Side-chain requirements of a nanobody designed against S-adenosylmethionine decarboxylase

A surface that sets carboxylates beside exposed aliphatic side chains poses a chemical problem: a binder has to cover the hydrocarbon without stripping the charges of water and leaving them unpaired. The site studied here, on S-adenosylmethionine decarboxylase from Flavobacteriaceae, was of this kind. Every structure and outcome below was a model prediction rather than an experimental result.

Target sequence: MPDKIISKTIEAKIYSFNIWIEETEAVNLKTIFEGLLKKSAFNILKFSDYHFPIKGYTCFWLLAESHLAIHTFPDDKKSYVELSSCNKEKLDVFVNTLKNIEF

Starting nanobody: QVQLQESGGGLVQAGGSLRLSCAAAGRTFSGSFFGWFRQAPGKEREFVGTMHIKFGDVYYADSVKGRFIISRDNAKNTVYLQMNSLKPEDTAVYYCAAYNLLSSSGSSSKYWGQGTQVTVSS

Computed backbone of the complex, before any changes:
Amino acid sequence: MPDKIISKTIEAKIYSFNIWIEETEAVNLKTIFEGLLKKSAFNILKFSDYHFPIKGYTCFWLLAESHLAIHTFPDDKKSYVELSSCNKEKLDVFVNTLKNIEF
Amino acid sequence: QVQLQESGGGLVQAGGSLRLSCAAAGRTFSGSFFGWFRQAPGKEREFVGTMHIKFGDVYYADSVKGRFIISRDNAKNTVYLQMNSLKPEDTAVYYCAAYNLLSSSGSSSKYWGQGTQVTVSS
Repeated sequence: MPDKIISKTIEAKIYSFNIWIEETEAVNLKTIFEGLLKKSAFNILKFSDYHFPIKGYTCFWLLAESHLAIHTFPDDKKSYVELSSCNKEKLDVFVNTLKNIEF
Repeated sequence: QVQLQESGGGLVQAGGSLRLSCAAAGRTFSGSFFGWFRQAPGKEREFVGTMHIKFGDVYYADSVKGRFIISRDNAKNTVYLQMNSLKPEDTAVYYCAAYNLLSSSGSSSKYWGQGTQVTVSS
């Protein structure tokens, strides 16, 4: 048995990105953002969504790295997007890809 | 300001094909996405597919994937929707849109065409 145990402590960190966008159509949002997750090499474990009876749409991707969620507010013509990830590099790719799409 | 005009709609039998065009005109054409939407009578307008103008990536709704193809000509002023294996459920007014997901000014940047009717008979 070894006489000495060497351990490394890795501090857990969660990185986040949040943005308001002007698209509210559910299928367009799901299609584009799922594509962005895949381009950023996120490991999608599960997808769930809900269409509210009056209006509004919420969807959520459970990722191995944490989550992506979208909430639509059709009366205000905007949606809220939030991404959390313990993997900063994948989050940076997602954010940069999203920004390059618009500019 | 972007002005969009759809063309190529019409009547077609189930199983047939039709090609829609969306021509963009105006002084400034700067949308990030060029997309197709459709609206059947009594239903909400729904997403069909979209193309990112700069990178050329194309995204489709599941209901049309494998049957519809979005393309752009070399002049970059016209986007096409090739509709193959058409079904009666594809009957709708088809609209093109030029839009962004992000807005630095906080105002809407989505521009719509006037629509073109597609009717698929059984």

Numbering ran sequentially along each chain, without an antibody scheme, and all substitutions were in the binder. Initially, binder Phe33, Thr50, His52, Phe55 and Tyr59 covered a helical patch around target Ile32 and Ile101. In CDR3, Leu101 and Leu102 lay among target isoleucines and glutamates. Binder Asp57 and Lys110 formed salt bridges with target Lys39 and Glu23, respectively. Each mutant was made from, and compared with, the best design so far, called the incumbent.

Our model suggested that serine in place of Thr50, valine in place of Leu102 and leucine in place of Ser107 greatly hindered recognition. No reliable complex emerged. Thr50 in CDR2 had rested on target Ile32, and Leu102 on target Ile19 and Ile21, so shortening both may have loosened two hydrophobic contacts at once.

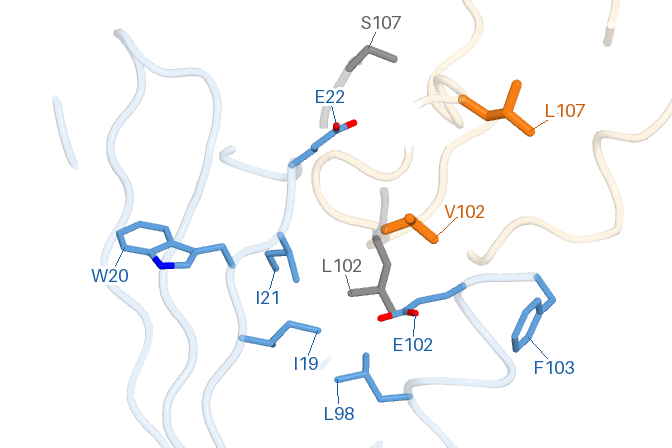
Valine in place of Leu102 and leucine in place of Ser107 (old side chains gray, new orange) near target Ile19, Ile21 and Glu22 (blue). Each close-up shows one of several predicted models, with close polar atoms joined by dashes; the text counts only contacts that most of the models share.

Valine in place of Leu101 likely disfavored complex formation strongly, leaving no dependable binding mode. The leucine had contacted target Glu23, Ile32 and Glu102 while its backbone hydrogen-bonded to target Glu22 and Glu102. Valine, shorter and branched next to the backbone, probably could not reproduce this fit.

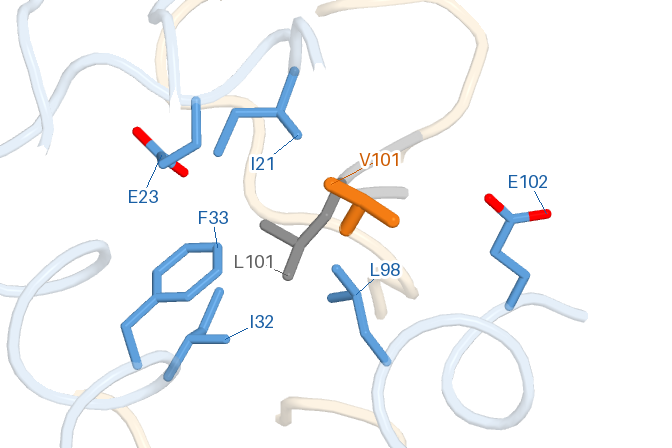
Valine in place of Leu101, near target Glu23, Ile32 and Glu102.

For glycine in place of Thr50, valine in place of Tyr99 and histidine in place of Ser108, the prediction was highly unfavorable. The binder could not be placed reliably. Glycine removed the side chain that had met target Ile32, and valine could not keep the hydrogen bond from CDR3 Tyr99 to target Asn28.

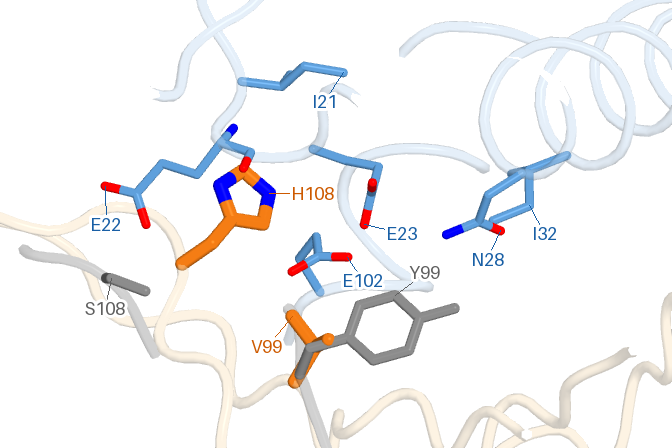
Valine in place of Tyr99 and histidine in place of Ser108, overlaid on the incumbent's pose near target Glu22 and Asn28.

The model indicated that asparagine in place of Ser32, leucine in place of Tyr99 and phenylalanine in place of Ser103 severely hindered recognition. The original hydroxyls had hydrogen-bonded to the target's Ile101 backbone, Asn28 and Glu22, respectively. Exchanging two of them for hydrocarbon may explain why no credible complex formed.

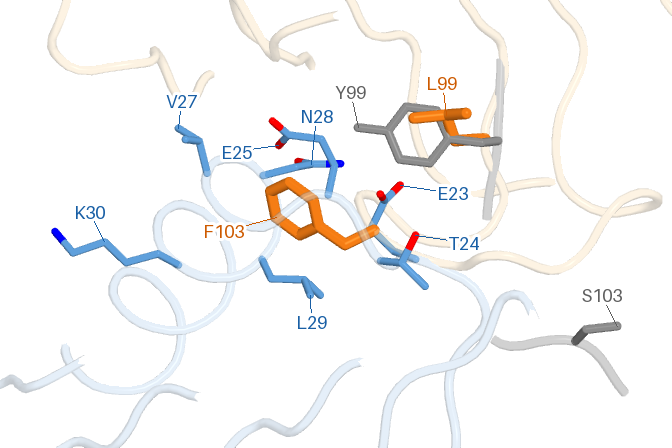
Phenylalanine in place of Ser103 and leucine in place of Tyr99, overlaid on the incumbent's pose with target Glu23 and Asn28.

Proline in place of Phe55, arginine in place of Tyr99 and threonine in place of Leu101 likely made complex formation much less favorable. The geometry was unresolved. Proline removed a CDR2 ring that had lain against target Asn100 and Ile101, while threonine resembled the valine already tried at binder position 101.

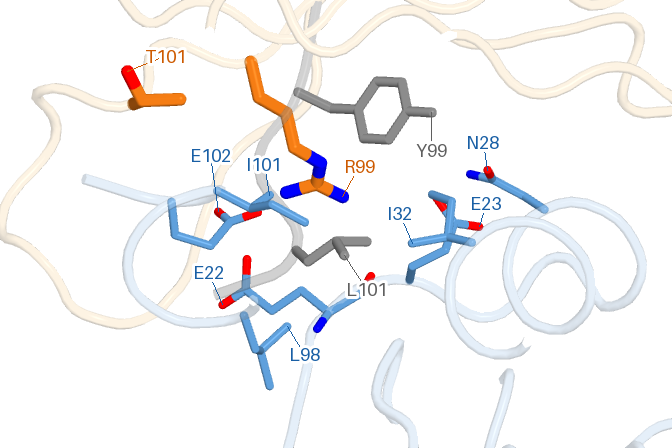
Threonine in place of Leu101 and arginine in place of Tyr99, overlaid on the incumbent's pose near target Glu23, Asn28 and Ile32.

Isoleucine in place of His52, threonine in place of Tyr99 and arginine in place of Gly106 had essentially no predicted effect, and the starting design remained the incumbent. The binder shifted, losing hydrogen bonds to the target's Asn28 and Ile101 backbone. New packing may have compensated: binder Ile52 reached target Ile32 as well as Ile101, and binder Ile53 met target Phe103. Neither His52 nor Tyr99 therefore appeared indispensable.

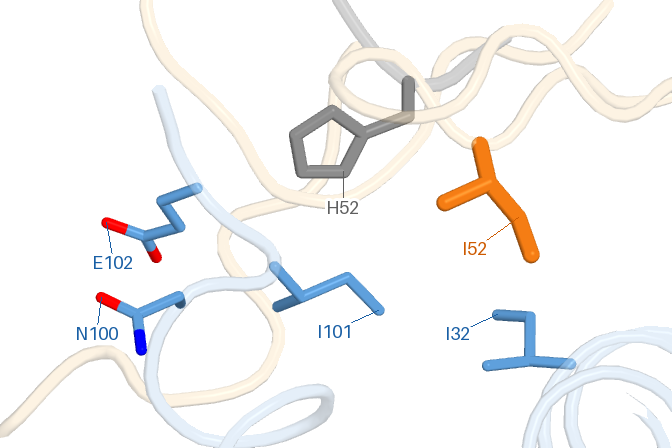
Isoleucine in place of His52, near target Ile32 and Ile101.

Our model suggested that asparagine in place of Thr50, methionine in place of Phe55 and aspartate in place of Ser108 sharply impaired recognition. No trustworthy structure resulted. An amide beside target Ile32 and another acid near target Glu22 were both plausible liabilities.

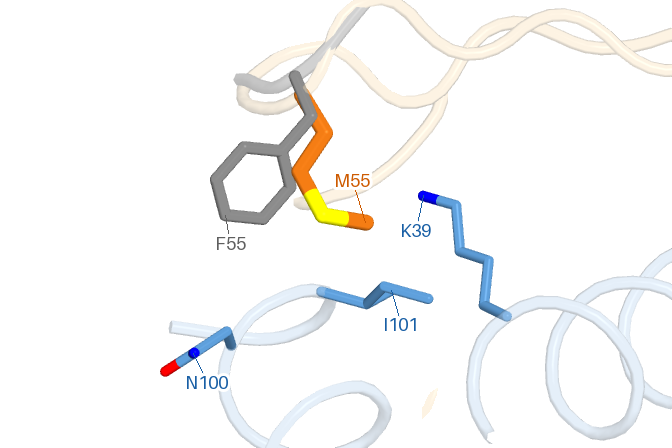
Methionine in place of Phe55, overlaid on the incumbent's pose near target Asn100 and Ile101.

Phenylalanine in place of Leu102, glutamate in place of Gly106 and valine in place of Ser107 likely disfavored association heavily. With no settled pose, the cause was uncertain. The ring may have fitted poorly against target Ile19 and Ile21, or the added CDR3 charge may have opposed the acidic surface.

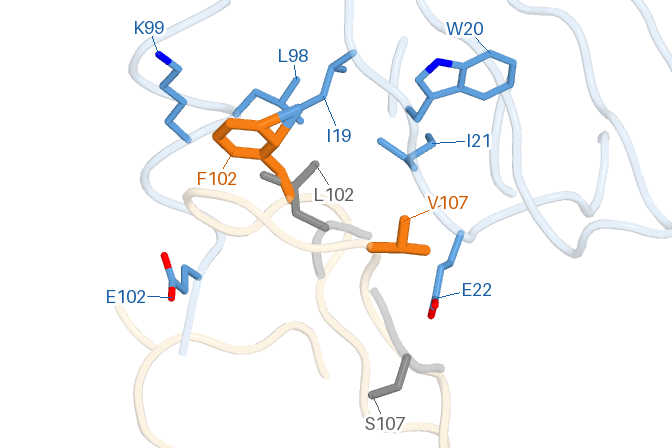
Phenylalanine in place of Leu102 and valine in place of Ser107, near target Ile19, Ile21 and Glu22.

For arginine in place of Ser32, glutamine in place of Asp57 and glutamate in place of Leu102, the computed outcome was very unfavorable, with no reliable complex. Glutamine removed the charge paired with target Lys39. Glutamate put an acid where leucine had met target isoleucines, close to target Glu102, presumably incurring both desolvation and repulsion.

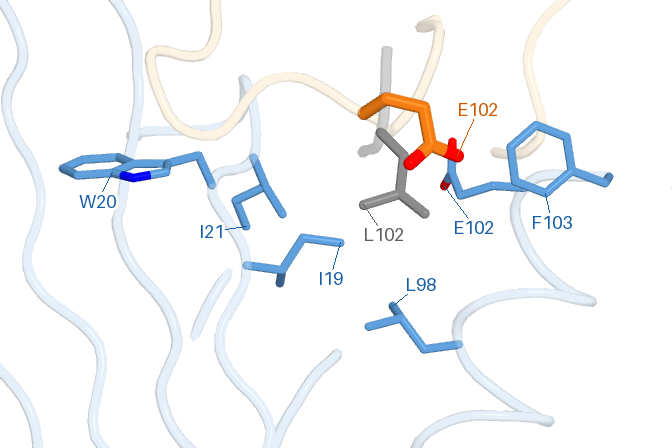
Glutamate in place of Leu102, overlaid on the incumbent's pose near target Ile19, Ile21 and Glu102.

In the model, glutamine in place of Tyr59 and asparagine in place of both Tyr99 and Ser103 greatly hindered recognition. The binder's placement became uncertain. Glutamine offered less surface than the CDR2 ring that had covered target Thr31 and Ile32, and the asparagines may have missed the hydrogen bonds to target Asn28 and Glu22.

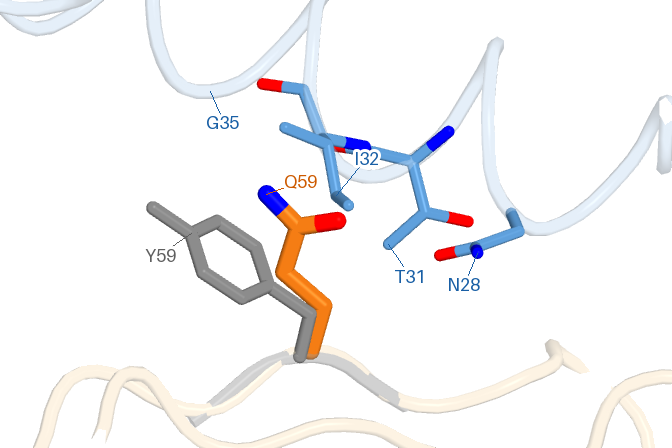
Glutamine in place of Tyr59, overlaid on the incumbent's pose near target Thr31 and Ile32.

Alanine in place of Leu101, with threonine in place of both Gly106 and Ser107, likely disfavored complex formation severely. No convincing pose remained. Gly106 and Ser107 had scarcely engaged the target, so the simplest inference was that a methyl group could not replace leucine against target Glu23, Ile32 and Glu102.

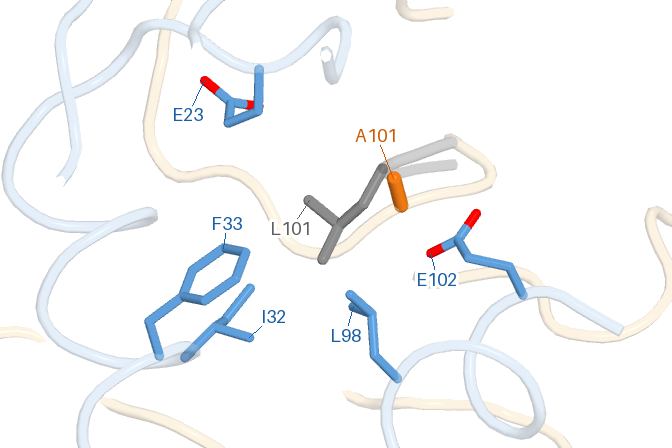
Alanine in place of Leu101, overlaid on the incumbent's pose near target Glu23, Ile32 and Glu102.

Isoleucine in place of Phe33, asparagine in place of Tyr59 and histidine in place of Tyr99 were together predicted to be highly unfavorable. The complex was poorly defined. Binder Phe33 in CDR1 had spanned target Ile32 and Ile101, and losing it along with Tyr59 may have uncovered that patch.

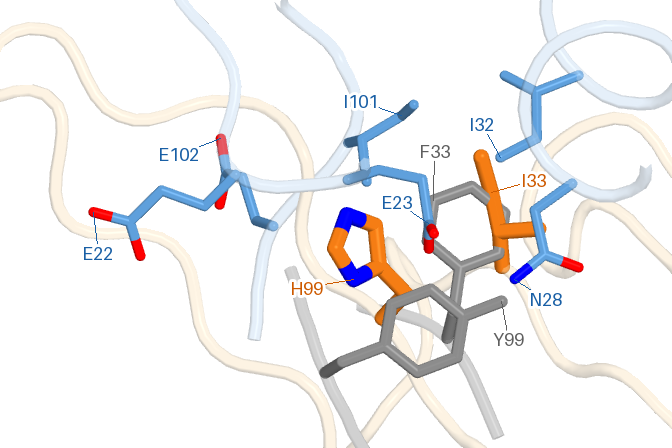
Isoleucine in place of Phe33 and histidine in place of Tyr99, near target Asn28, Ile32 and Ile101.

Our model suggested that methionine in place of Phe55, isoleucine in place of Leu102 and arginine in place of Ser103 greatly enhanced recognition, and this mutant became the incumbent. Binder Ile102 nestled against target Ile21, Leu98, Glu102 and Phe103 and added a main-chain hydrogen bond with target Glu22. Binder Arg103 hydrogen-bonded to target Glu102 and lay against target Phe103, whereas binder Met55 only grazed target Asn100. Elsewhere, binder Asp62 gained a salt bridge with target Lys30, and binder Phe47 and Lys54 lost hydrogen bonds. A better aliphatic fit and positive charge near the glutamates could both have helped, but their contributions were not separated.

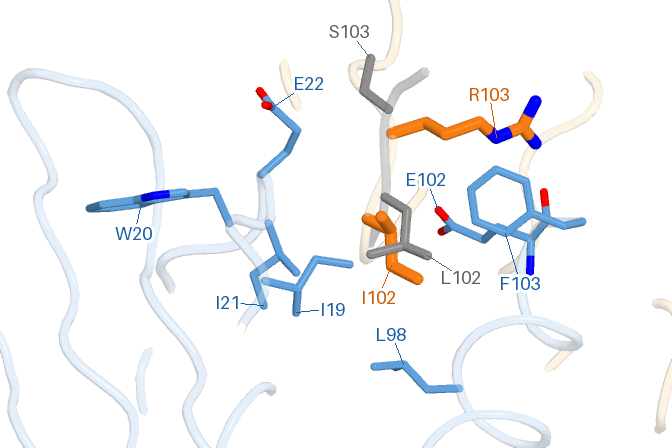
Isoleucine in place of Leu102 and arginine in place of Ser103, near target Ile21, Glu22, Glu102 and Phe103.

Glycine in place of Ser105, asparagine in place of Ser109 and tyrosine in place of Lys110, all in CDR3, likely disfavored complex formation strongly. Tyrosine hydrogen-bonded to target Glu23 and Asn28, but the salt bridge was gone. Binder Ile102 also lost contact with target Phe103, and binder Arg103 its bond to the backbone of target Glu102.

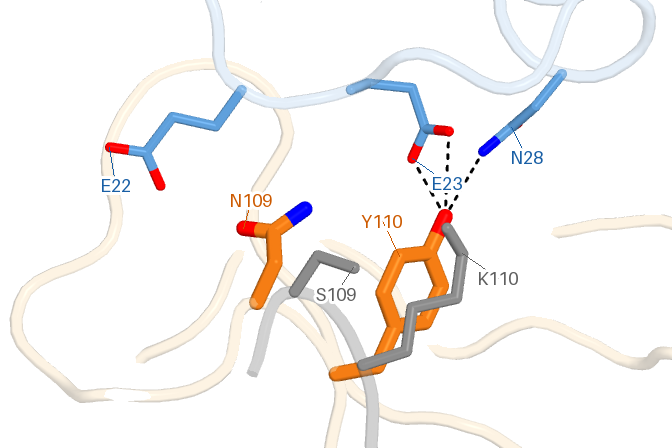
Tyrosine in place of Lys110 and asparagine in place of Ser109, near target Glu22, Glu23 and Asn28.

For tyrosine in place of Lys110 alone, the prediction was again very unfavorable, this time without a dependable pose. That substitution thus sufficed for a large loss, suggesting that a neutral hydrogen-bond donor was a poor replacement for the cation facing target Glu23.

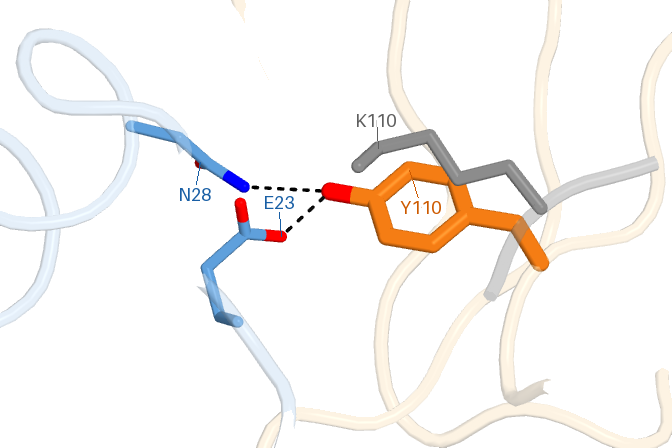
Tyrosine in place of Lys110, near target Glu23 and Asn28.

The model indicated that isoleucine in place of Thr28, alanine in place of His52 and lysine in place of Ser104 enhanced recognition, and all three were carried forward. Ser104 in CDR3 had rested on target Glu22. Lysine instead formed a salt bridge with target Glu102, hydrogen-bonded to its backbone and contacted target Phe103. Binder Ala52 still touched target Ile101 without the histidine's hydrogen bond, binder Lys54 regained its bond to the target Phe103 backbone, and binder Ile28 made no lasting contact. The new charge pair was a plausible source of the gain, although it was not tested alone.

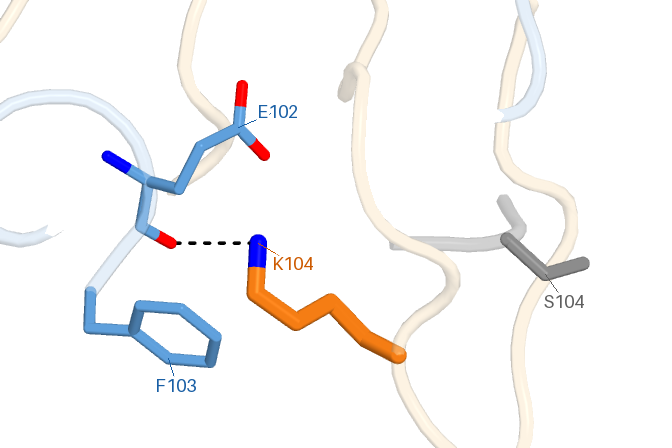
Lysine in place of Ser104, near target Glu102 and Phe103, with the old binder overlaid on the new pose.

Isoleucine in place of Met55 likely favored complex formation, giving a new incumbent. In the preceding incumbent, methionine had touched target Thr97, Asn100 and Ile101, and isoleucine kept only the latter two. The contacts therefore did not explain the gain, although a less flexible hydrophobic side chain may cost less to immobilize.

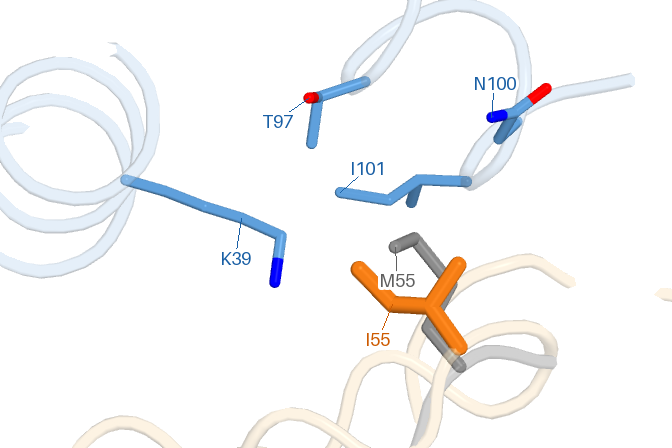
Isoleucine in place of Met55, near target Thr97, Asn100 and Ile101.

Glutamate in place of Asp57, serine in place of Asn100 and asparagine in place of Gly106 had no appreciable predicted effect and were not retained. The longer acid preserved the salt bridge with target Lys39, suggesting that charge mattered more there than length. The other two positions made little or no target contact before or after.

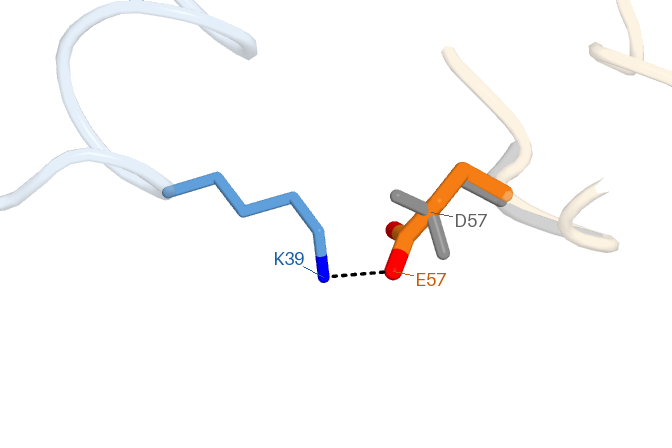
Glutamate in place of Asp57, near target Lys39.

Our model suggested that leucine in place of Tyr99, isoleucine in place of Leu101 and phenylalanine in place of Ile102 severely hindered recognition. No reliable complex was obtained. Leu101 had by then been fitted against target Ile21, Glu23, Phe33 and Glu102, and binder Ile102 against target Ile19, Glu102 and Phe103. Both positions stayed hydrophobic, which pointed to shape, although removing the hydroxyl that bonded to target Asn28 may also have contributed.

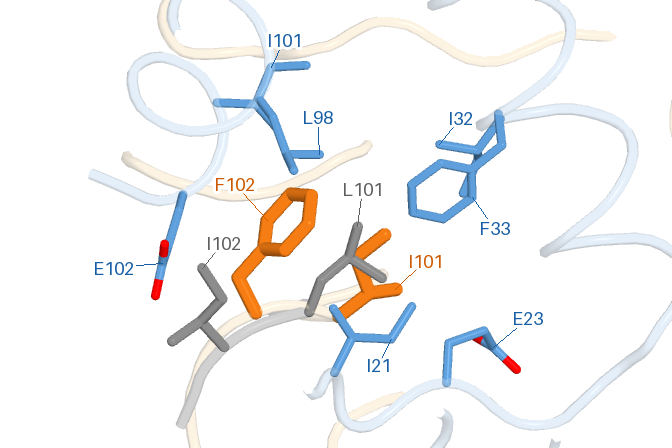
Isoleucine in place of Leu101 and phenylalanine in place of Ile102, near target Ile21, Phe33 and Glu102.

The best design overall carried Ile28, Ala52, Ile55, Ile102, Arg103 and Lys104. It was predicted to be far better than the start, with a confidently modelled interface.

Final nanobody: QVQLQESGGGLVQAGGSLRLSCAAAGRIFSGSFFGWFRQAPGKEREFVGTMAIKIGDVYYADSVKGRFIISRDNAKNTVYLQMNSLKPEDTAVYYCAAYNLIRKSGSSSKYWGQGTQVTVSS

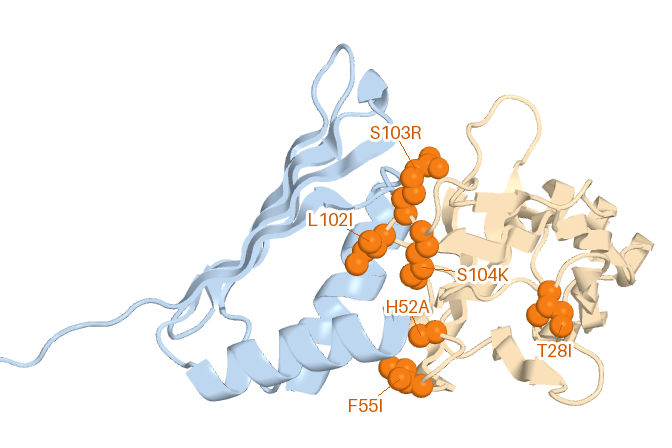
The final complex, with the target pale blue, the binder pale orange and side chains that differ from the start as orange spheres.

Overall, the predictions favored an aliphatic CDR3 center accompanied by cations. Leucine at binder position 101 and isoleucine at 102 supplied packing and backbone hydrogen bonds, while binder Arg103, Lys104 and Lys110 ultimately paired with target Glu22, Glu102 and Glu23, respectively. Over the target's Ile32 and Ile101 patch, the favored binder kept Phe33, Thr50 and Tyr59, accepted alanine at 52 and preferred isoleucine to methionine at 55. Either acid at binder position 57 suited target Lys39. The clearest substitutions to avoid, each tested alone, were valine in place of Leu101 and tyrosine in place of Lys110. Evidence from combined substitutions also argued against other replacements of Leu101, against valine, phenylalanine or glutamate at binder position 102, and against smaller or more polar side chains at binder positions 33, 50 and 59.